Fitting a nanobody to a helix of a DUF305 protein

An exposed helix gives a binder little to reach into. At this site on a DUF305 domain-containing protein from Pseudomonadota, small alanines lie among charged and polar side chains, so a partner has to cover a shallow nonpolar surface while accommodating groups that would otherwise be satisfied by water.

Target sequence: MSLKILALAATLALSATPLFAEDAQMDMSKPMGDHSASSHAFAEANAKMHKDMMLKYSGDTDVDFVRGMIPHHQGAIDMAKIELQYGKDPEIRKLAEAVIKAQEAEIADMQAWLKAHGK

Starting nanobody sequence: QVQLVESGGGLAKPGGSLRLSCVATGTDRPLQLAGWYRQAPGKDRELVAEIFRTGIIFYADSVKGRFTISRDDAKNAVYLQMSDLKSEDTAVYYCNIYIPKPGSSPYDFDDYWGQGTRVTVSS

In silico complex, binder last:
């Protein structure tokens, strides 16, 4: 069976294929595999990061790098916070705390750089 | 009210040294990005050096290896040690700093400029 079954329901006029898998378009916020609260949280963090990283590039490499790296860092921070909410291993929890601290500092520097350069 | 107090300029001979200082008063919030710009007569203001709160430093190519920027966060101060001065370094030097806005996102900044400190290098 394929995603085309939904397209076959289209009328003579125009099949709406959805475009994809129609009703079955993949929802990036839905976890693949386990469906626990932490798995949903990771899937949602990943989906948000991808959405925020869908930039319209300016062609200025420095600006495009910074604008993309801010949401990328925020995604890593969000995942580290999920580790601190649900995770139990003391070594990885300590790593997650360090990730948050370092990447929050880097985001602040990148935001200041954008302001300083009129962006 | 945040105010920048600049000092350390003046006259130097080629090959000489000067140390510029800039102290931010009227705030206990950290300097997120601090730096020095300069403007020679008839020219646009240009970045000389800057230092981020994380300790990352950038220098303009024209001063790299001769100038050293540093900061003292306990004093909310930024410094520019200028060595091996050249006539091309003659300009008015401006301190520029970015400070988080009070009561806002930690990623929202105001910028401040000093009044300018004249540096003259002449033989």
């Amino acid at each position: 069976m394929s995603l085309k079954i939904l397209a076959l329901a289209a009328t003579l006029a125009l099949s709406a294929t959805p475009l994809f898998a129609e009703d079955a378009q993949m929802d990036m916020s839905k976890p693949m595999g386990d469906h626990s609260a932490s798995s949903h949280a990771f899937a949602e963090a990943n989906a948000k990061m991808h959405k925020d990283m869908m930039l319209k590039y300016s062609g200025d490499t420095d600006v495009d790098f910074v604008r993309g790296m801010i949401p990328h860092h925020q995604g890593a921070i969000d995942m580290a916070k999920i580790e601190l909410q649900y995770g139990k291993d003391p070594e990885i929890r300590k790593l997650a705390e360090a990730v948050i601290k370092a990447q929050e500092a880097e985001i602040a520097d990148m935001q200041a750089w954008l302001k300083a350069h009129g962006k | 009210q945040v105010q920048l107090v600049e000092s350390g300029g003046g006259l130097a001979k080629p090959g000489g040294s000067l140390r510029l200082s800039c102290v931010a008063t009227g705030t206990d919030r950290p300097l997120q990005l601090a730096g020095w710009y300069r403007q020679a007569p008839g020219k646009d203001r240009e970045l000389v050096a800057e230092i981020f709160r994380t300790g990352i430093i950038f220098y303009a190519d024209s001063v790299k290896g001769r100038f050293t920027i540093s900061r003292d966060d306990a004093k909310n101060a930024v410094y520019l040690q200028m060595s091996d001065l050249k006539s091309e370094d003659t300009a008015v030097y401006y301190c520029n700093i970015y400070i988080p806005k009070p009561g806002s996102s930690p990623y929202d900044f105001d910028d401040y400029w000093g009044q300018g400190t004249r540096v003259t290098v002449s033989s």

Residues are numbered sequentially along each chain, without an antibody numbering scheme. All structures and binding effects here, however plausible, were computed rather than measured.

In the starting model, the nanobody's CDR1 residues Q32 and L33 covered target A112, with Q32 also touching A108 and hydrogen bonding to D109. From CDR2, F52 lay against target D109 and W113, while T54 met A105 and hydrogen bonded to D109. From CDR3, Y98 rested on target K115 and A116, Y107 on I107, A108 and Q111, and F109 on Q111, A112 and K115, with a backbone hydrogen bond to that lysine. Binder K101 sat near the like charge of target K115.

Consider first F52I/T54R/Y107I, which was predicted to hurt binding. The variant could not be placed reliably, so its new contacts were unknown. It removed the aromatic rings beside target W113 and Q111, along with the threonine hydroxyl beside D109. Arginine can pair with aspartate, but its length may have been awkward at such close range.

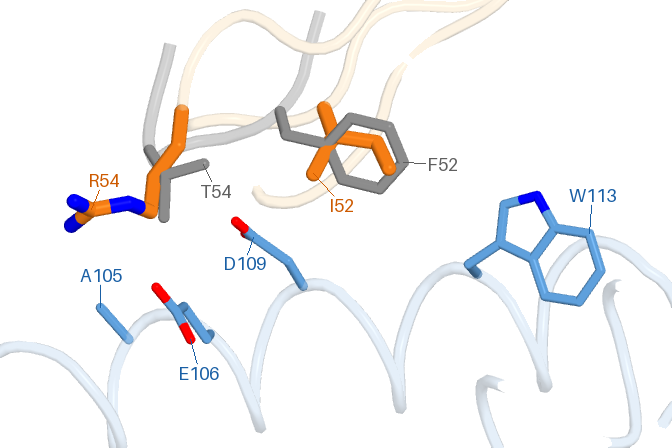
Binder substitutions T54R and F52I near target A105, E106, D109 and W113, with old side chains gray, new ones orange and target residues blue. Each close-up shows one of several predicted models, with close polar atoms joined by dashes; only those that persist from model to model count as bonds in the text.

For L33P/F52Y/F109M, predicted affinity fell sharply from the start, and no dependable pose emerged. Binder L33 and F109 had both covered target A112. Proline restricts the backbone, methionine lacks a flat ring, and tyrosine added a hydroxyl near target D109 and W113. Any of these could have disturbed the fit.

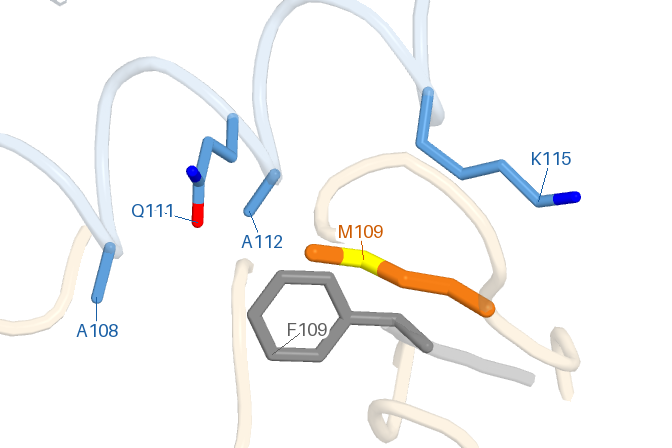
Binder F109M with target A108, Q111, A112 and K115.

Modelled binding after Q32M/L33M/R53H deteriorated greatly, leaving the placement uncertain. Methionine at binder position 32 could not reproduce the hydrogen bond to target D109, and at 33 it put a more flexible chain over A112. Binder R53 had only grazed D109, though histidine probably removed a helpful positive charge.

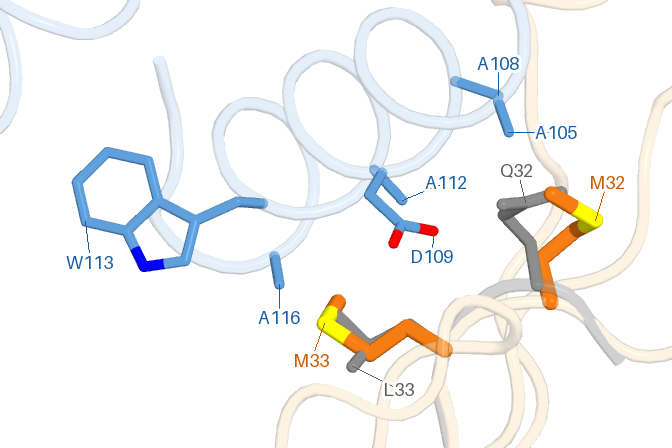
Binder Q32M and L33M, laid onto the earlier design's pose, with target A105, A108, D109, A112, W113 and A116.

Next came Q32M/T54N/F109Q, predicted to hurt binding badly. Without a trustworthy pose, only the old contacts offered clues. Binder Q32 and T54, both hydrogen bonded to target D109, changed together, while a polar amide replaced the ring over target A112. Asparagine can hydrogen bond, but with a different geometry from threonine.

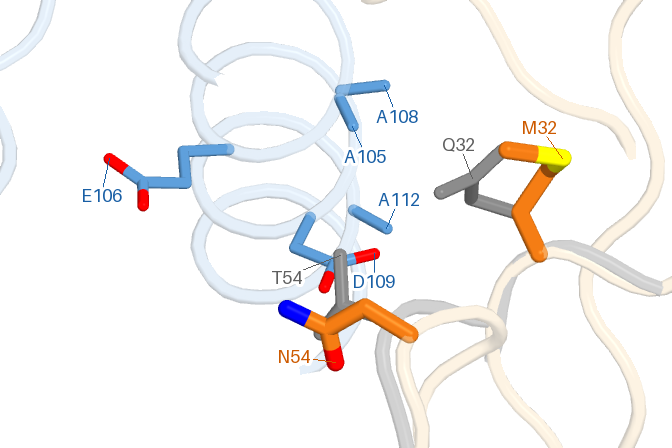
Binder T54N and Q32M, superimposed on the earlier design's pose, with target A105, E106, A108, D109 and A112.

With R29S/F58Y, predicted affinity rose, and this became the best design so far. Neither position, in CDR1 and CDR2 respectively, touched the target consistently before or after. Elsewhere, binder E50 gained a hydrogen bond to target H117. A small shift in the loops might have brought that pair together, but the contacts did not show how.

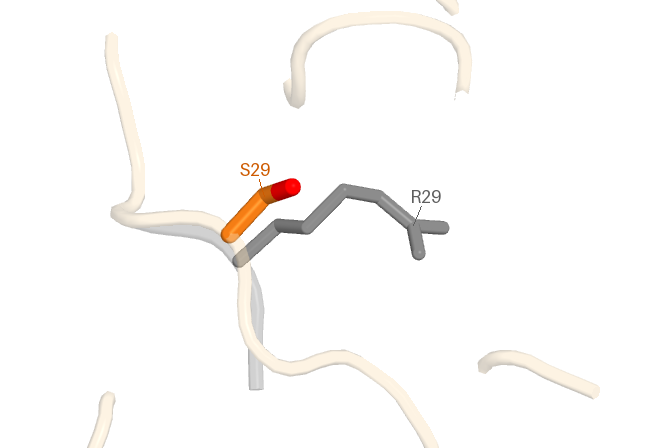
Binder R29S, with no target residue close enough to be drawn.

Computed binding after Q32W/Y98E/Y107H, made on this new background, deteriorated greatly, and the pose was unresolved. A bulky indole replaced the amide bonded to target D109, and a smaller ring replaced the tyrosine along target I107, A108 and Q111. Glutamate at binder position 98 might have attracted target K115, but offered little nonpolar cover for A116.

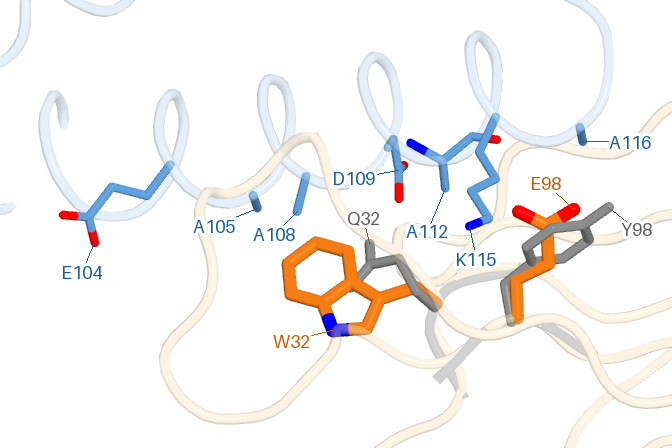
Binder Q32W and Y98E, laid onto the earlier design's pose, with target E104, A105, A108, D109, A112, K115 and A116.

Then came L33A/F52I/Y98H, predicted to weaken binding severely. It too lacked a credible pose. Each substitution shrank a side chain that had rested on the helix, at target A112, W113 and A116 respectively. Since alanines offer so little surface themselves, the combined loss of bulk plausibly left gaps.

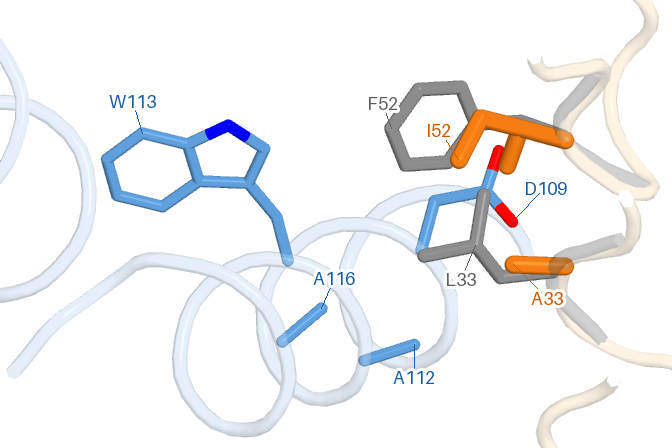
Binder F52I and L33A, superimposed on the earlier design's pose, with target D109, A112, W113 and A116.

For R53L/F109S/D111T, predicted affinity went down. Binder L53 now touched target A105 and made a backbone hydrogen bond to D109. Binder S109 kept the backbone bond to target K115, but lost the ring's contacts with A108, Q111 and A112, and binder T111 lost the aspartate's faint contact with K115. Elsewhere, binder T54 reached target E106 and binder Y98 reached A112, but the Q32 and E50 hydrogen bonds disappeared and binder K101 approached target K115. The added contacts apparently could not make up for these costs.

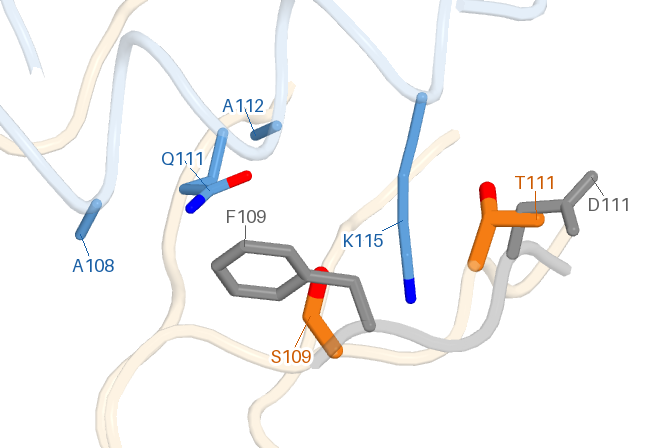
Binder F109S and D111T with target A108, Q111, A112 and K115.

Modelled binding after L33P/E50K/Y107I fell steeply, with no reliable placement. Lysine reversed the charge of the binder residue bonded to target H117. Proline again replaced the leucine over target A112, and isoleucine again replaced the ring beside target Q111, so the charge reversal could not be blamed alone.

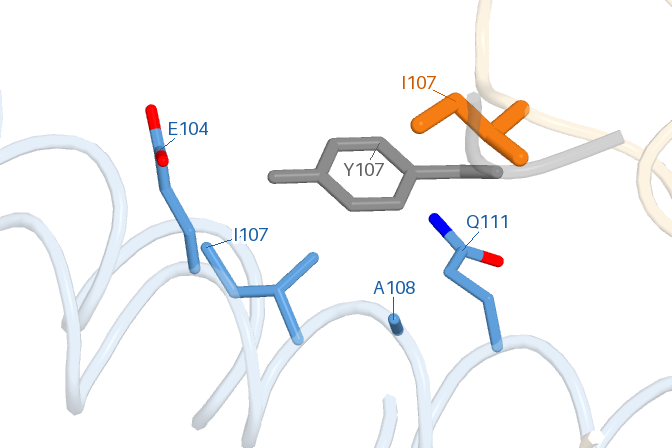
Binder Y107I, laid onto the earlier design's pose, with target E104, I107, A108 and Q111.

Take A34G/S105G, which was predicted to hurt binding. Neither the CDR1 position nor the CDR3 position had a lasting target contact in either form, so the contacts did not explain the result. Glycine's extra backbone freedom may have loosened the support for neighboring binder residues such as L33.

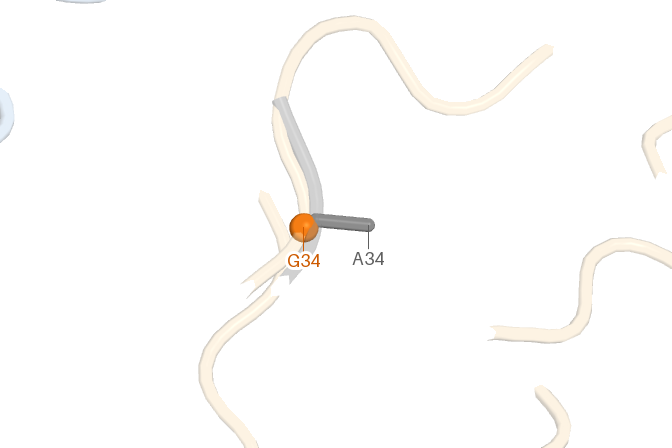
Binder A34G, with no target residue near enough to be shown.

With Q32I/Y107W, predicted affinity dropped sharply and the pose became uncertain. Isoleucine could not supply the side-chain hydrogen bond to target D109. Tryptophan kept an aromatic surface for target I107, A108 and Q111, but may have been too large. Every replacement of Q32 to this point had failed, though always alongside other substitutions.

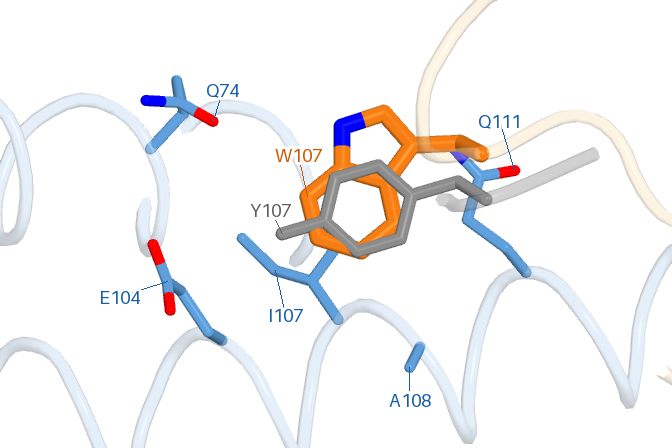
Binder Y107W with target Q74, E104, I107, A108 and Q111.

Computed binding after F52M/S104G/P106K improved, making this the best design so far. Binder M52 kept the contacts with target D109 and W113, showing that the model did not require a ring there. In CDR3, G104 stayed clear of the target, as the serine had, whereas K106 formed a salt bridge with target E104 where proline had made no steady contact. That pairing was a plausible source of the gain, though it was never tested alone. Binder K101 also moved close to target K115.

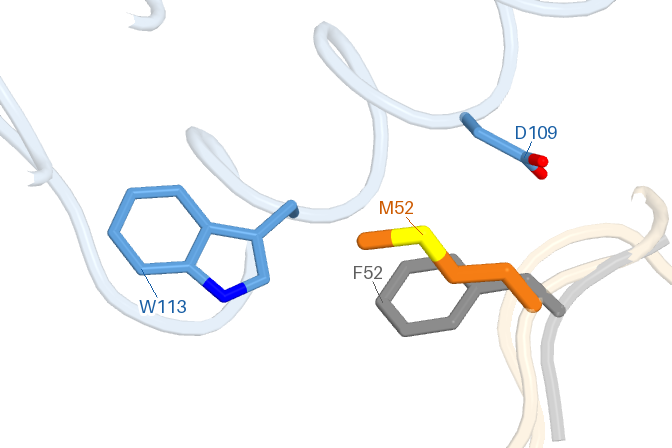
Binder F52M with target D109 and W113.

Built on that design, I99L/S105G/D111G was predicted to help binding and was carried forward in turn. None of these CDR3 residues held a steady target contact afterward, and only binder D111 had brushed target K115 before. The close approach of binder K101 to K115 disappeared, suggesting that a rearranged loop eased repulsion. S105G had also appeared in a losing variant, so its own effect remained unclear.

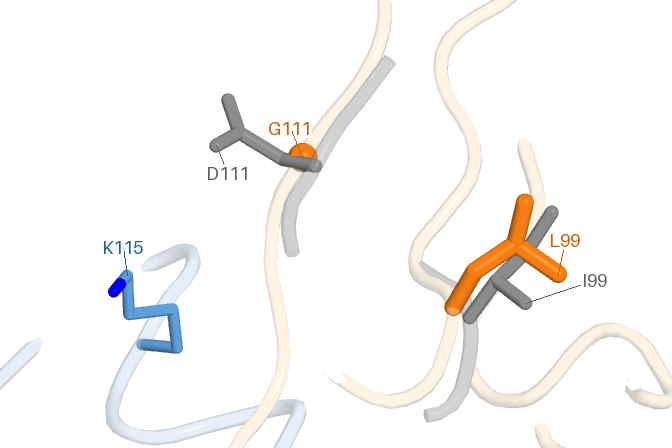
Binder D111G and I99L with target K115.

For L33P/E50Q/T54I, predicted affinity fell far below the best design so far, and no convincing pose was found. Glutamine could still hydrogen bond to target H117 in principle, but lacked the charge. Isoleucine kept threonine's branching without the hydroxyl suited to target D109, and proline once more displaced the leucine over target A112.

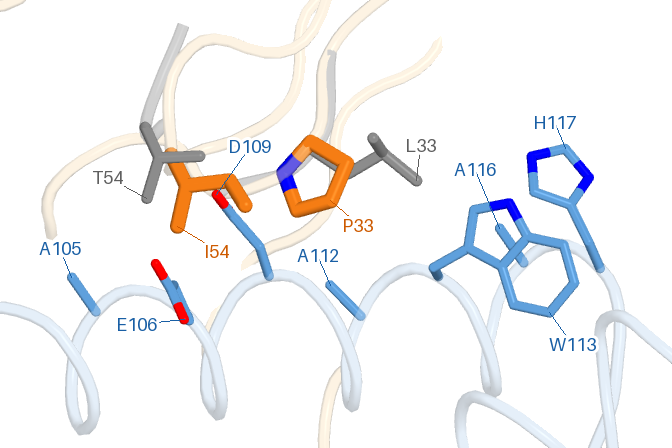
Binder T54I and L33P, superimposed on the earlier design's pose, with target A105, E106, D109, A112, W113, A116 and H117.

Modelled binding after Q32K/M52H deteriorated greatly, again without a reliable pose. Lysine might seem a natural partner for target D109, but glutamine had also fitted against A108 and A112, where a charge could be costly to bury. Histidine put a rigid polar ring where methionine had lain against target D109 and W113.

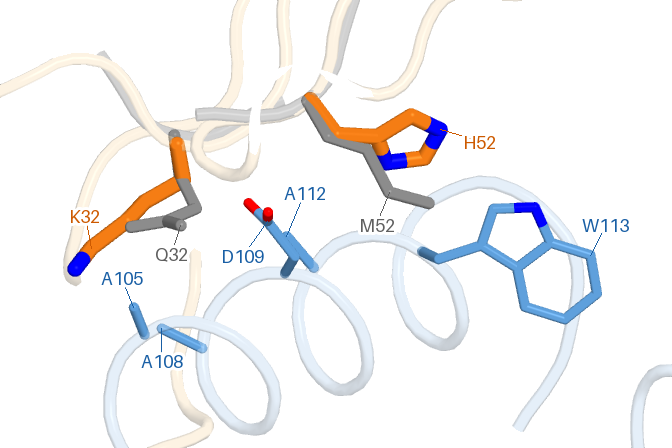
Binder Q32K and M52H, laid onto the earlier design's pose, with target A105, A108, D109, A112 and W113.

The best design overall combined R29S/F58Y, F52M/S104G/P106K and I99L/S105G/D111G, and was predicted to bind far better than the start. Its confidently modelled interface also included a salt bridge from binder D110 to target K115 and a backbone hydrogen bond from binder R53 to target D109.

Final nanobody sequence: QVQLVESGGGLAKPGGSLRLSCVATGTDSPLQLAGWYRQAPGKDRELVAEIMRTGIIYYADSVKGRFTISRDDAKNAVYLQMSDLKSEDTAVYYCNIYLPKPGGGKYDFDGYWGQGTRVTVSS

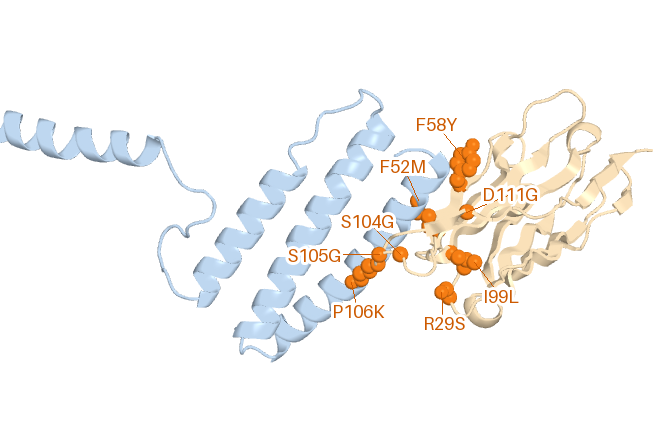
The whole final complex, with the target pale blue, the binder pale orange and side chains that differ from the start as orange spheres.

The predictions favored a binder that covers the helix's alanines and meets its polar groups with well-fitted partners. Target D109 was best served by the neutral hydrogen bonding side chains of binder Q32 and T54. The surface from target I107 to A116 suited leucine at binder position 33 and aromatic rings at 98, 107 and 109, while target W113 accepted methionine or phenylalanine at 52. Around this core, the favored design placed binder K106 by target E104, D110 by K115 and E50 by H117. The predictions argued against replacing Q32 or T54, shrinking the nonpolar cover, putting proline at 33 or crowding target K115 with positive charge. Because substitutions always came in groups, these preferences remained inferences about individual positions.